Designing a minibinder against a HigA antidote protein

The target is an addiction module antidote protein of the HigA family, from Burkholderiales. Proteins of this family are the antitoxins of bacterial toxin–antitoxin pairs.

Target sequence: MTPMHNPPHPGAVLSDWLEGLDGITITAFAAHLGVTRATLSRILNGHASITPDIAIRLEEALGASREMWCGMQMAYDLWIAAQKPRKRIEPLARPATAVKKEDTTGA

The starting binder, 74 residues long: SEETRENNDEILQYLVQLAHQLLRLARLLKGFSKTKAAKAFIRIFKRFKKALGGKSPEELLEEIEREVEEILKQ

Computed backbone of the complex, before any changes:
């Protein structure tokens, strides 16, 4: 599967979403989630991932599913990893159909 | 391709989910601005529109706008 092109960090999506609630501070929301302000701030700034633990907390607090948050994080992570220089990995060879084909080419 | 369609459908479901939950909470939180909620969703949509690049964006945008308008009328 081709990854999403240049997807947003899910923290940026969460940051925009929280602005829609008007008046929620990072400090108050972190306390509501049961995490430190520093932890939440790093996520909102795109410097830390939304982990599965954070995704569960976000679902409980906001209703948007843990699968959505984790899916957005995975799409972002795949895009970032694909941008780095990579050594090509050869596909594993797959034997042709069964015994007969390989046996008959024995020369 | 079925996998491409499934991915695009999943992204659409995410955008609808985000819009629905933002508006649900906006209605429950007294003093909440429906205008700020709408602006937040539009910003979120724009982030995903860029990410989808190369798709037929007009049909997707129309569907999302219709759903947002329906939610905002309630």
């Amino acid at each position: 599967m081709t990854p999403m092109h240049n997807p947003p960090h899910p923290g940026a999506v969460l940051s925009d979403w929280l602005e829609g609630l008007d008046g929620i501070t990072i400090t108050a929301f972190a306390a509501h989630l049961g995490v430190t302000r520093a932890t939440l701030s790093r996520i909102l700034n795109g410097h830390a991932s939304i982990t599965p633990d954070i995704a569960i907390r976000l679902e409980e607090a906001l209703g948007a599913s843990r699968e959505m948050w984790c899916g957005m994080q995975m799409a972002y992570d795949l895009w970032i990893a694909a941008q780095k220089p990579r050594k090509r990995i050869e596909p594993l060879a797959r034997p042709a159909t069964a015994v007969k084909k390989e046996d008959t080419t024995g020369a | 391709s079925e996998e491409t369609r499934e991915n695009n459908d999943e992204i659409l479901q995410y955008l609808v989910q985000l819009a629905h939950q933002l508006l649900r909470l906006a209605r429950l939180l007294k003093g909440f601005s429906k205008t700020k909620a709408a602006k937040a969703f539009i910003r979120i949509f724009k982030r995903f529109k860029k990410a989808l690049g190369g798709k037929s964006p007009e049909e997707l945008l129309e569907e999302i706008e219709r759903e947002v308008e329906e939610i905002l009328k309630q």

The site combines the target's N-terminal loop, including Met4 and Pro8, with a helical surface bearing Val13, Trp17, Met68 and Met72. The acidic Asp16, Glu19 and Asp22 lie along one side. The binder covers this site mainly with two helices.

All structures and binding effects here are computed, and none has been checked by experiment. Every mutation is in the binder, and each mutant is compared with the template, the best design up to that point.

1. Leu22→Phe, Arg47→Tyr and Phe48→Val send computed binding sharply down. The mutant has no reliable pose, so only the old contacts offer clues. In the second helix, Arg47 forms a salt bridge with target Asp16, and Phe48 rests on target Pro8, Val13 and Met72. Tyrosine lacks the charge and valine is much smaller, while a ring at 22 may crowd target Trp17.

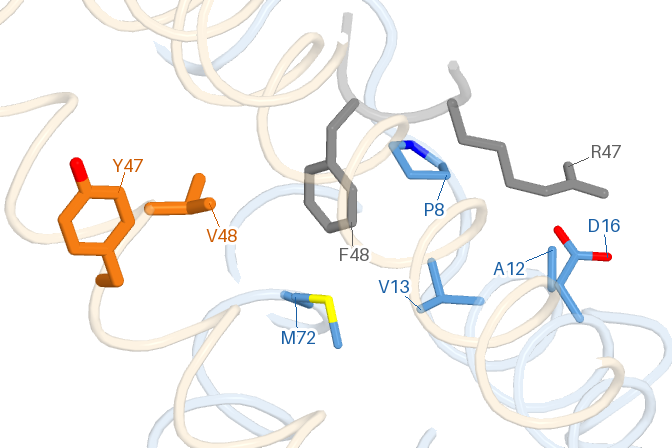
Arg47→Tyr and Phe48→Val overlaid on the template's pose near Pro8, Val13, Asp16 and Met72, with old side chains gray, new ones orange and target residues blue. Only one of the repeated predictions is pictured each time, with dashes for its possible hydrogen bonds; the text counts only contacts that most of the models share.

2. Gln17→Met, Leu29→Glu and Arg47→Lys are predicted to be very damaging, and no trustworthy complex emerges. Gln17, in the first helix, hydrogen-bonds to the side chain and backbone of target Ser65, which methionine is poorly equipped to do. Glu29 brings charge to a loop position that grazed target Leu21. Lysine keeps the charge at 47 but lacks arginine's broad hydrogen-bonding tip.

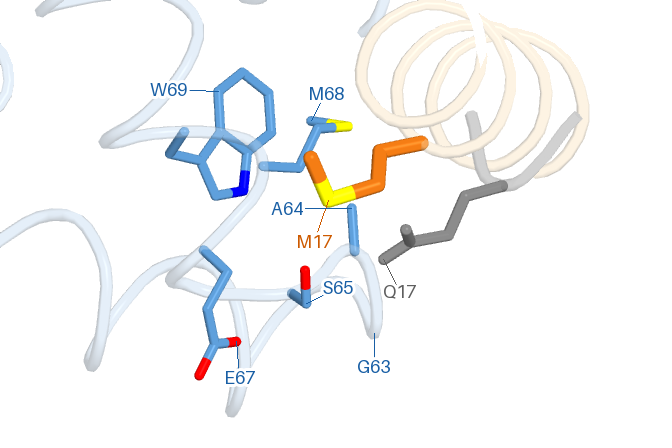
Gln17→Met overlaid on the template's pose beside target Ala64, Ser65 and Met68.

3. With Leu18→Arg, Arg43→Val and Arg47→Asn, computed binding falls steeply and the pose becomes uncertain. Leu18 lies against the target's Val13, Trp17, Met68 and Trp69, a greasy environment where a charge is probably costly. The other mutations remove both arginines that pair with target Asp16.

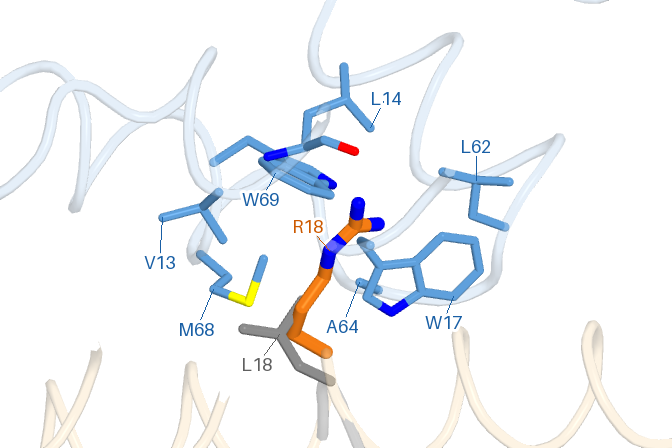
Leu18→Arg overlaid on the template's pose among target Val13, Trp17, Met68 and Trp69.

4. Gln17→Glu, Leu25→Gln and Lys50→Pro are predicted to boost binding greatly. Glu17 keeps the hydrogen bonds to target Ser65 and adds contact with Met68; a carboxylate is a good acceptor for a hydroxyl and a backbone NH. Gln25 gives up leucine's packing on target Leu21 and Leu62 but hydrogen-bonds to Trp17. Pro50 only brushes the target, while binder Glu3 gains a bond to the backbone of target Met1. The credit cannot be divided, and all three mutations enter the template.

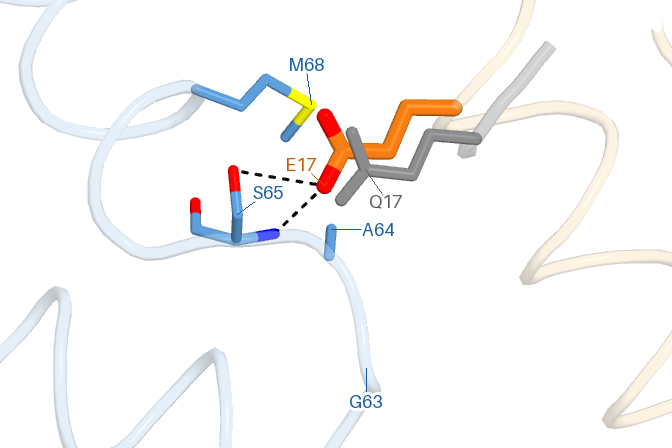
Gln17→Glu with target Ala64, Ser65 and Met68.

5. Asn7→Thr, Tyr14→Trp and Gln21→Glu lower computed binding. Thr7 still touches target Met4 but loses asparagine's hydrogen bond to the Thr2 backbone. Trp14 extends its packing to target Met4, yet gives up tyrosine's bonds to the backbone of Gly71 and Met72. Glu21 keeps the same neighbors. The lost hydrogen bonds may outweigh the extra packing.

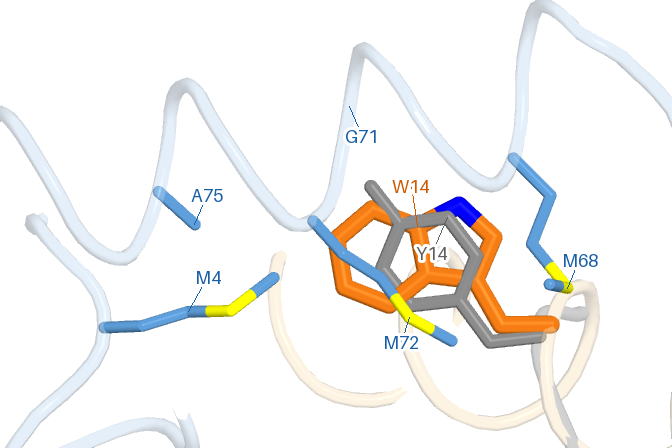
Tyr14→Trp with target Met4, Met68, Gly71 and Met72.

6. Glu17→Ala, Leu18→Ala and Gln21→Ser are predicted to diminish binding. All three shorten side chains on the first helix. Ala17 cannot bond to target Ser65, and Ala18 retains target Trp17 but no longer reaches Val13 or Met68. Ser21 finds hydrogen bonds to target Trp17 and the Leu62 backbone, apparently too little compensation, especially as binder Gln25 loses its hold on Trp17.

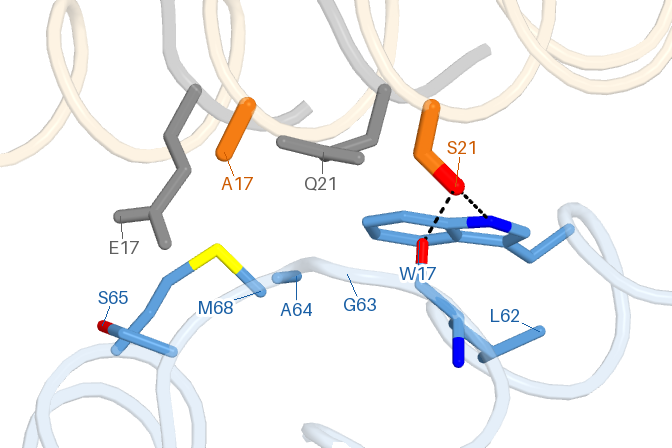
Glu17→Ala and Gln21→Ser with target Trp17, Leu62, Ser65 and Met68.

7. Computed binding goes down with Leu18→Phe, Gln25→Asn and Lys36→Arg. Phe18 trades target Met68 for Ala64, Trp69 and Met72. Arg36 keeps the salt bridge to target Asp22 and adds a bond to the Glu19 backbone. The shorter Asn25, however, loses the hydrogen bond to target Trp17, and binder Glu3 lets go of the target's N-terminal backbone. Those losses may explain the drop.

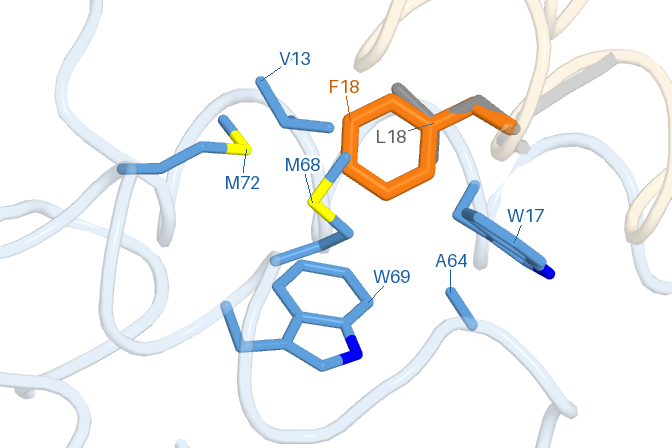
Leu18→Phe among target Val13, Trp17, Trp69 and Met72.

8. Glu10→Asp, Gly31→Gln and Ile44→Val are predicted to be highly damaging, leaving no dependable pose. Glu10 rests on target Met4 and Ile44 on target Val13 and Asp16, so shortening them could loosen both helices. Gly31 hardly meets the target, but its loop may need glycine's flexibility.

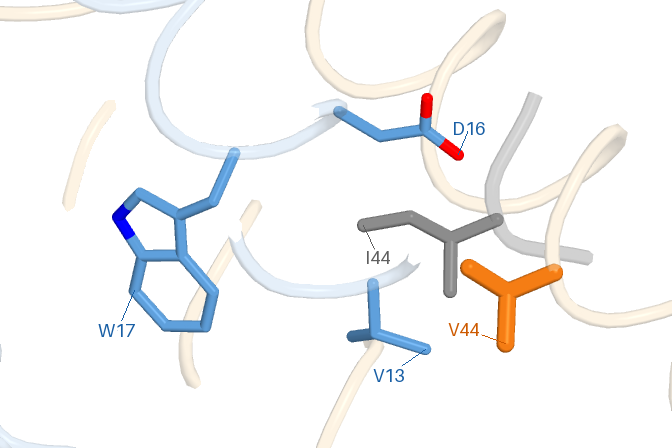
Ile44→Val next to target Val13, Asp16 and Trp17.

9. Glu17→Lys, Gln25→Met and Pro50→Met cut computed binding heavily, and the binder's placement is unresolved. Lysine cannot accept hydrogen bonds from target Ser65 as glutamate does, and methionine is a poor substitute for the amide that bonds to target Trp17. Pro50 has so little contact that its role is unclear.

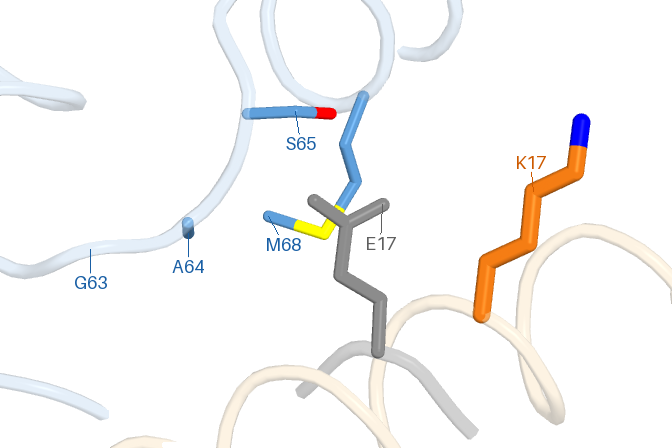
Glu17→Lys beside target Ala64, Ser65 and Met68.

10. For Ile11→Val, Tyr14→Phe and Lys36→Arg, the prediction is a large loss of binding. Val11 still touches target Met4, and Arg36 still pairs with target Asp22. Phe14 stays on target Met68 and Met72 but, without a hydroxyl, loses the backbone bonds to Gly71 and Met72. Binder Glu3 also slips from the target's N-terminal backbone. Together with mutant 5, this suggests that position 14 benefits from tyrosine's hydroxyl as well as its ring.

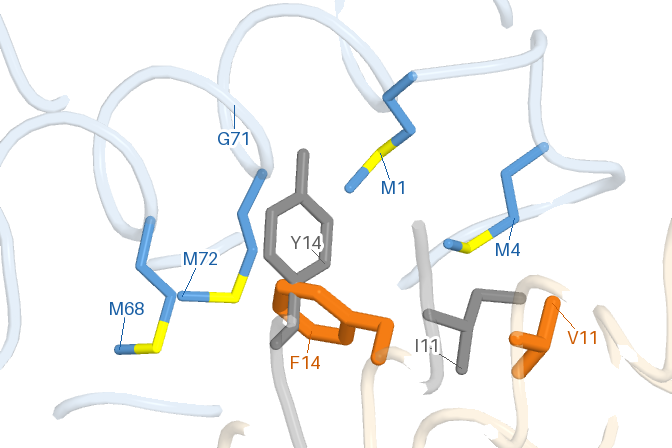
Tyr14→Phe and Ile11→Val with target Met4, Met68, Gly71 and Met72.

11. Ile11→Leu, Ala40→Gln and Arg47→Met are predicted to diminish binding greatly. Leu11 keeps its contact with target Met4, and Gln40 adds a bond to the target's Asp16 backbone. Met47 packs where arginine did and also reaches target Val13, but it cannot form the salt bridge to Asp16. That loss is a plausible cause, though binder Glu3 also loses its hydrogen bonds.

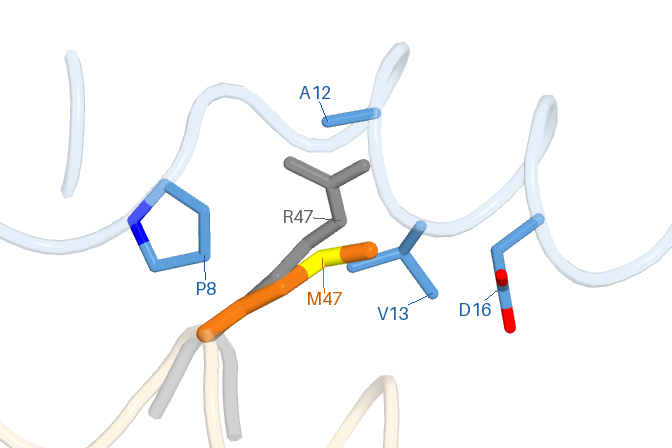
Arg47→Met with target Pro8, Ala12, Val13 and Asp16.

12. Glu3→Ala, Ala51→Ser and Gly53→Thr bring computed binding down. Ala3 gives up glutamate's hydrogen bonds to target Met1 and Thr2. Ser51 bonds to the backbone of target His5 and Asn6 but leaves Met4, as does binder Asn7, while Thr53 picks up target His5. The grip seems to shift along the target's N-terminal loop at the expense of its first residues.

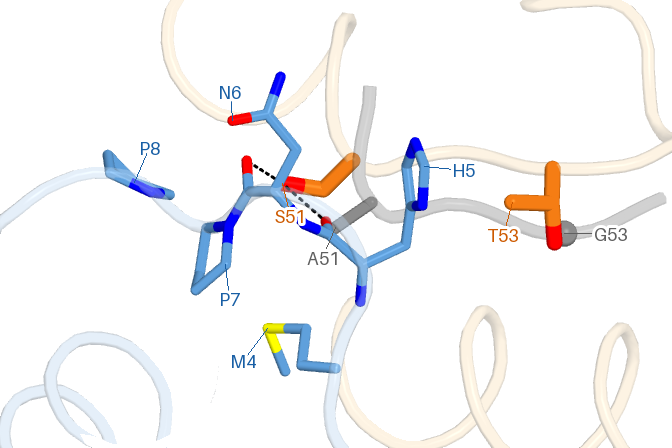
Ala51→Ser and Gly53→Thr along target Met4, His5 and Asn6.

13. Glu3→Arg, Gln25→Glu and Ala51→Tyr are predicted to be severely damaging, with no credible pose. Ala51 sits close enough to bond backbone to backbone with target His5, so a ring may not fit. Arg3 reverses the charge facing the target's N-terminus, and Glu25 places a charge against target Trp17.

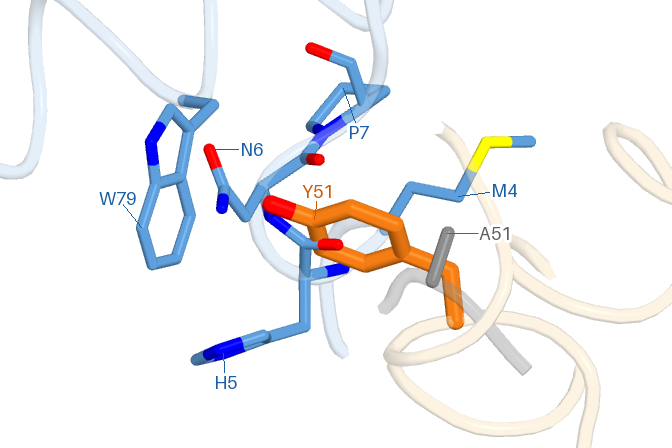
Ala51→Tyr overlaid on the template's pose near target Met4, His5, Asn6 and Pro7.

14. Computed binding drops a long way with Leu29→Pro, Phe32→Tyr and Arg43→Leu. Pro29 loses a faint contact with target Leu21 and may distort its own loop. Tyr32 gains a hydrogen bond to target Trp17 but leaves Gly20. Leu43 lies against target Asp16 and Glu19 without arginine's salt bridges, probably a poor match for two acids. Binder Glu3 again loses its backbone bonds to the target.

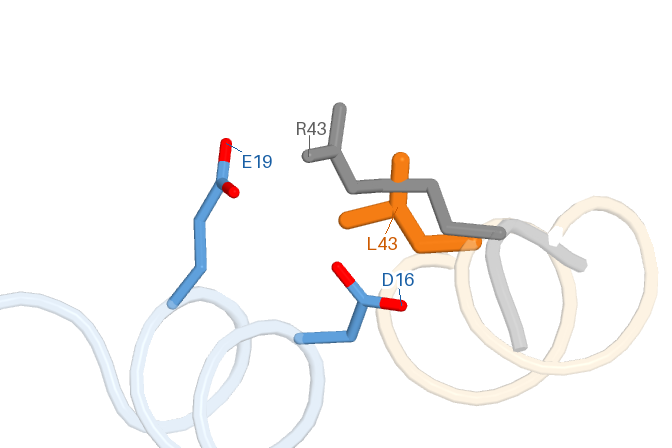
Arg43→Leu facing target Asp16 and Glu19.

15. Glu3→Lys, Ile44→Val and Ala51→His are predicted to reduce binding drastically, and no pose can be trusted. As in mutant 13, a positive charge replaces the acid at the target's N-terminus, and a ring replaces the alanine against target Met4. Val44 may also leave a gap over target Val13. Any of these could be responsible.

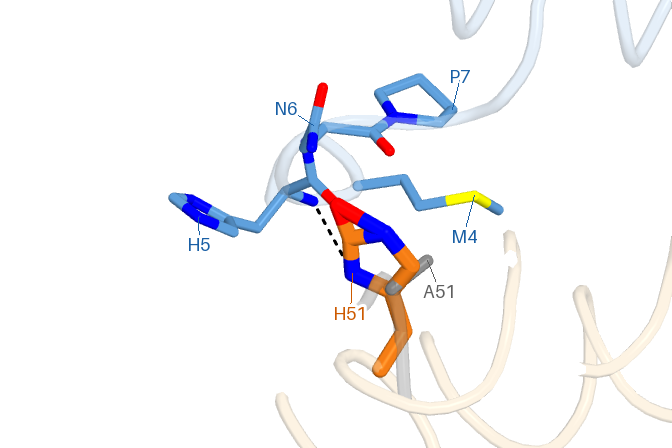
Ala51→His beside target Met4, His5 and Asn6.

16. Glu6→Lys, Leu18→Ile and Ala40→Val are predicted to be advantageous. Position 6 has no lasting target contact with either residue. Ile18 stays on target Trp17 and Met68 but leaves Val13, and Val40 lightly touches target Asp16, Trp17 and Gly20. Binder Gln25 gains a bond to the target's Leu62 backbone, while Tyr14 and Glu17 shed some contacts. These small shifts do not clearly explain the gain. All three mutations join the template.

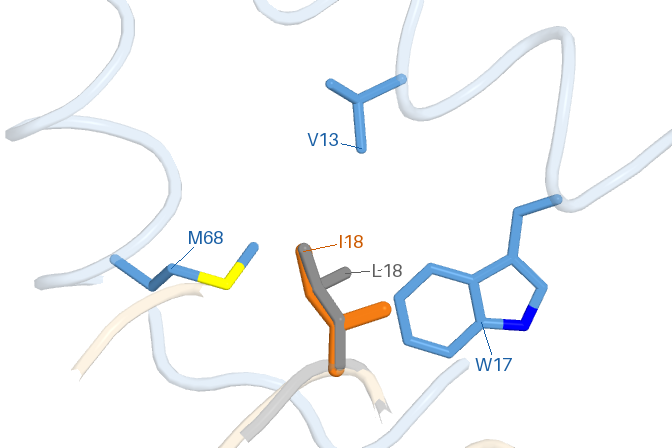
Leu18→Ile with target Val13, Trp17 and Met68.

17. Tyr14→Trp, Ala51→Ser and Lys55→Glu make computed binding go down. Trp14 again reaches target Met4 at the price of the hydrogen bond to the Gly71 backbone. Ser51 bonds to target His5 and Asn6, this time keeping Met4, and position 55 stays clear of the target. The missing tyrosine hydroxyl is a reasonable suspect, though it is never tested alone.

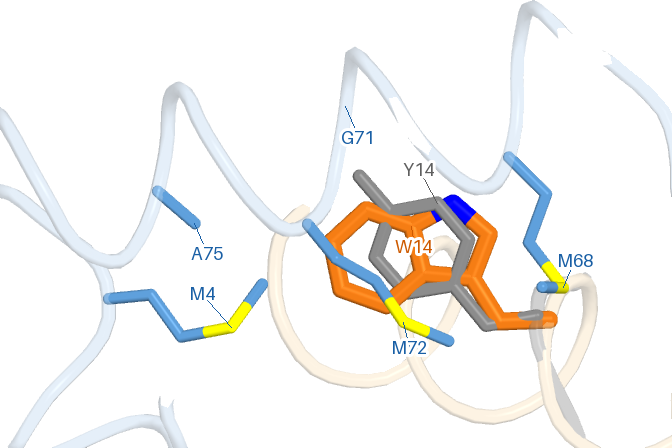
Tyr14→Trp with target Met4, Met68, Gly71 and Met72.

The best design is mutant 16, which carries Glu6→Lys, Gln17→Glu, Leu18→Ile, Leu25→Gln, Ala40→Val and Lys50→Pro. Its modeled interface is confident, and its predicted binding is far above that of the starting binder.

Final sequence: SEETRKNNDEILQYLVEIAHQLLRQARLLKGFSKTKAAKVFIRIFKRFKPALGGKSPEELLEEIEREVEEILKQ

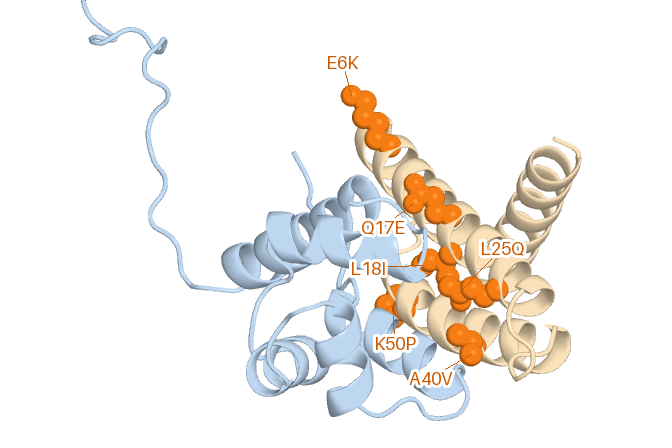
The final complex, with the target pale blue, the binder pale orange and side chains that differ from the start as orange spheres.

What does this target want? Mutations always came in groups, so the case for any one position is an inference. The predictions favor a hydrophobic center: a medium aliphatic side chain at binder position 18 against target Trp17 and Met68, with Ile44 and Phe48 covering target Val13. Binder Leu22 and Phe32 extend the packing, and Ile11 and a small Ala51 flank target Met4.

Around that center, they favor well-placed polar groups. On the binder's first helix, these are Glu3 and Asn7 for the target's N-terminus, Tyr14 for the Gly71 backbone, Glu17 for Ser65, and Gln25 for Trp17 and the Leu62 backbone. On the second, Lys36, Arg43 and Arg47 meet the target's Asp22, Glu19 and Asp16.

The predictions argue against replacing either arginine, putting positive charge at binder positions 3, 17 or 18, shrinking 18, 44 or 48, or placing a ring at 51. They also discourage trading the hydrogen bonds of Tyr14 or Gln25 for extra packing.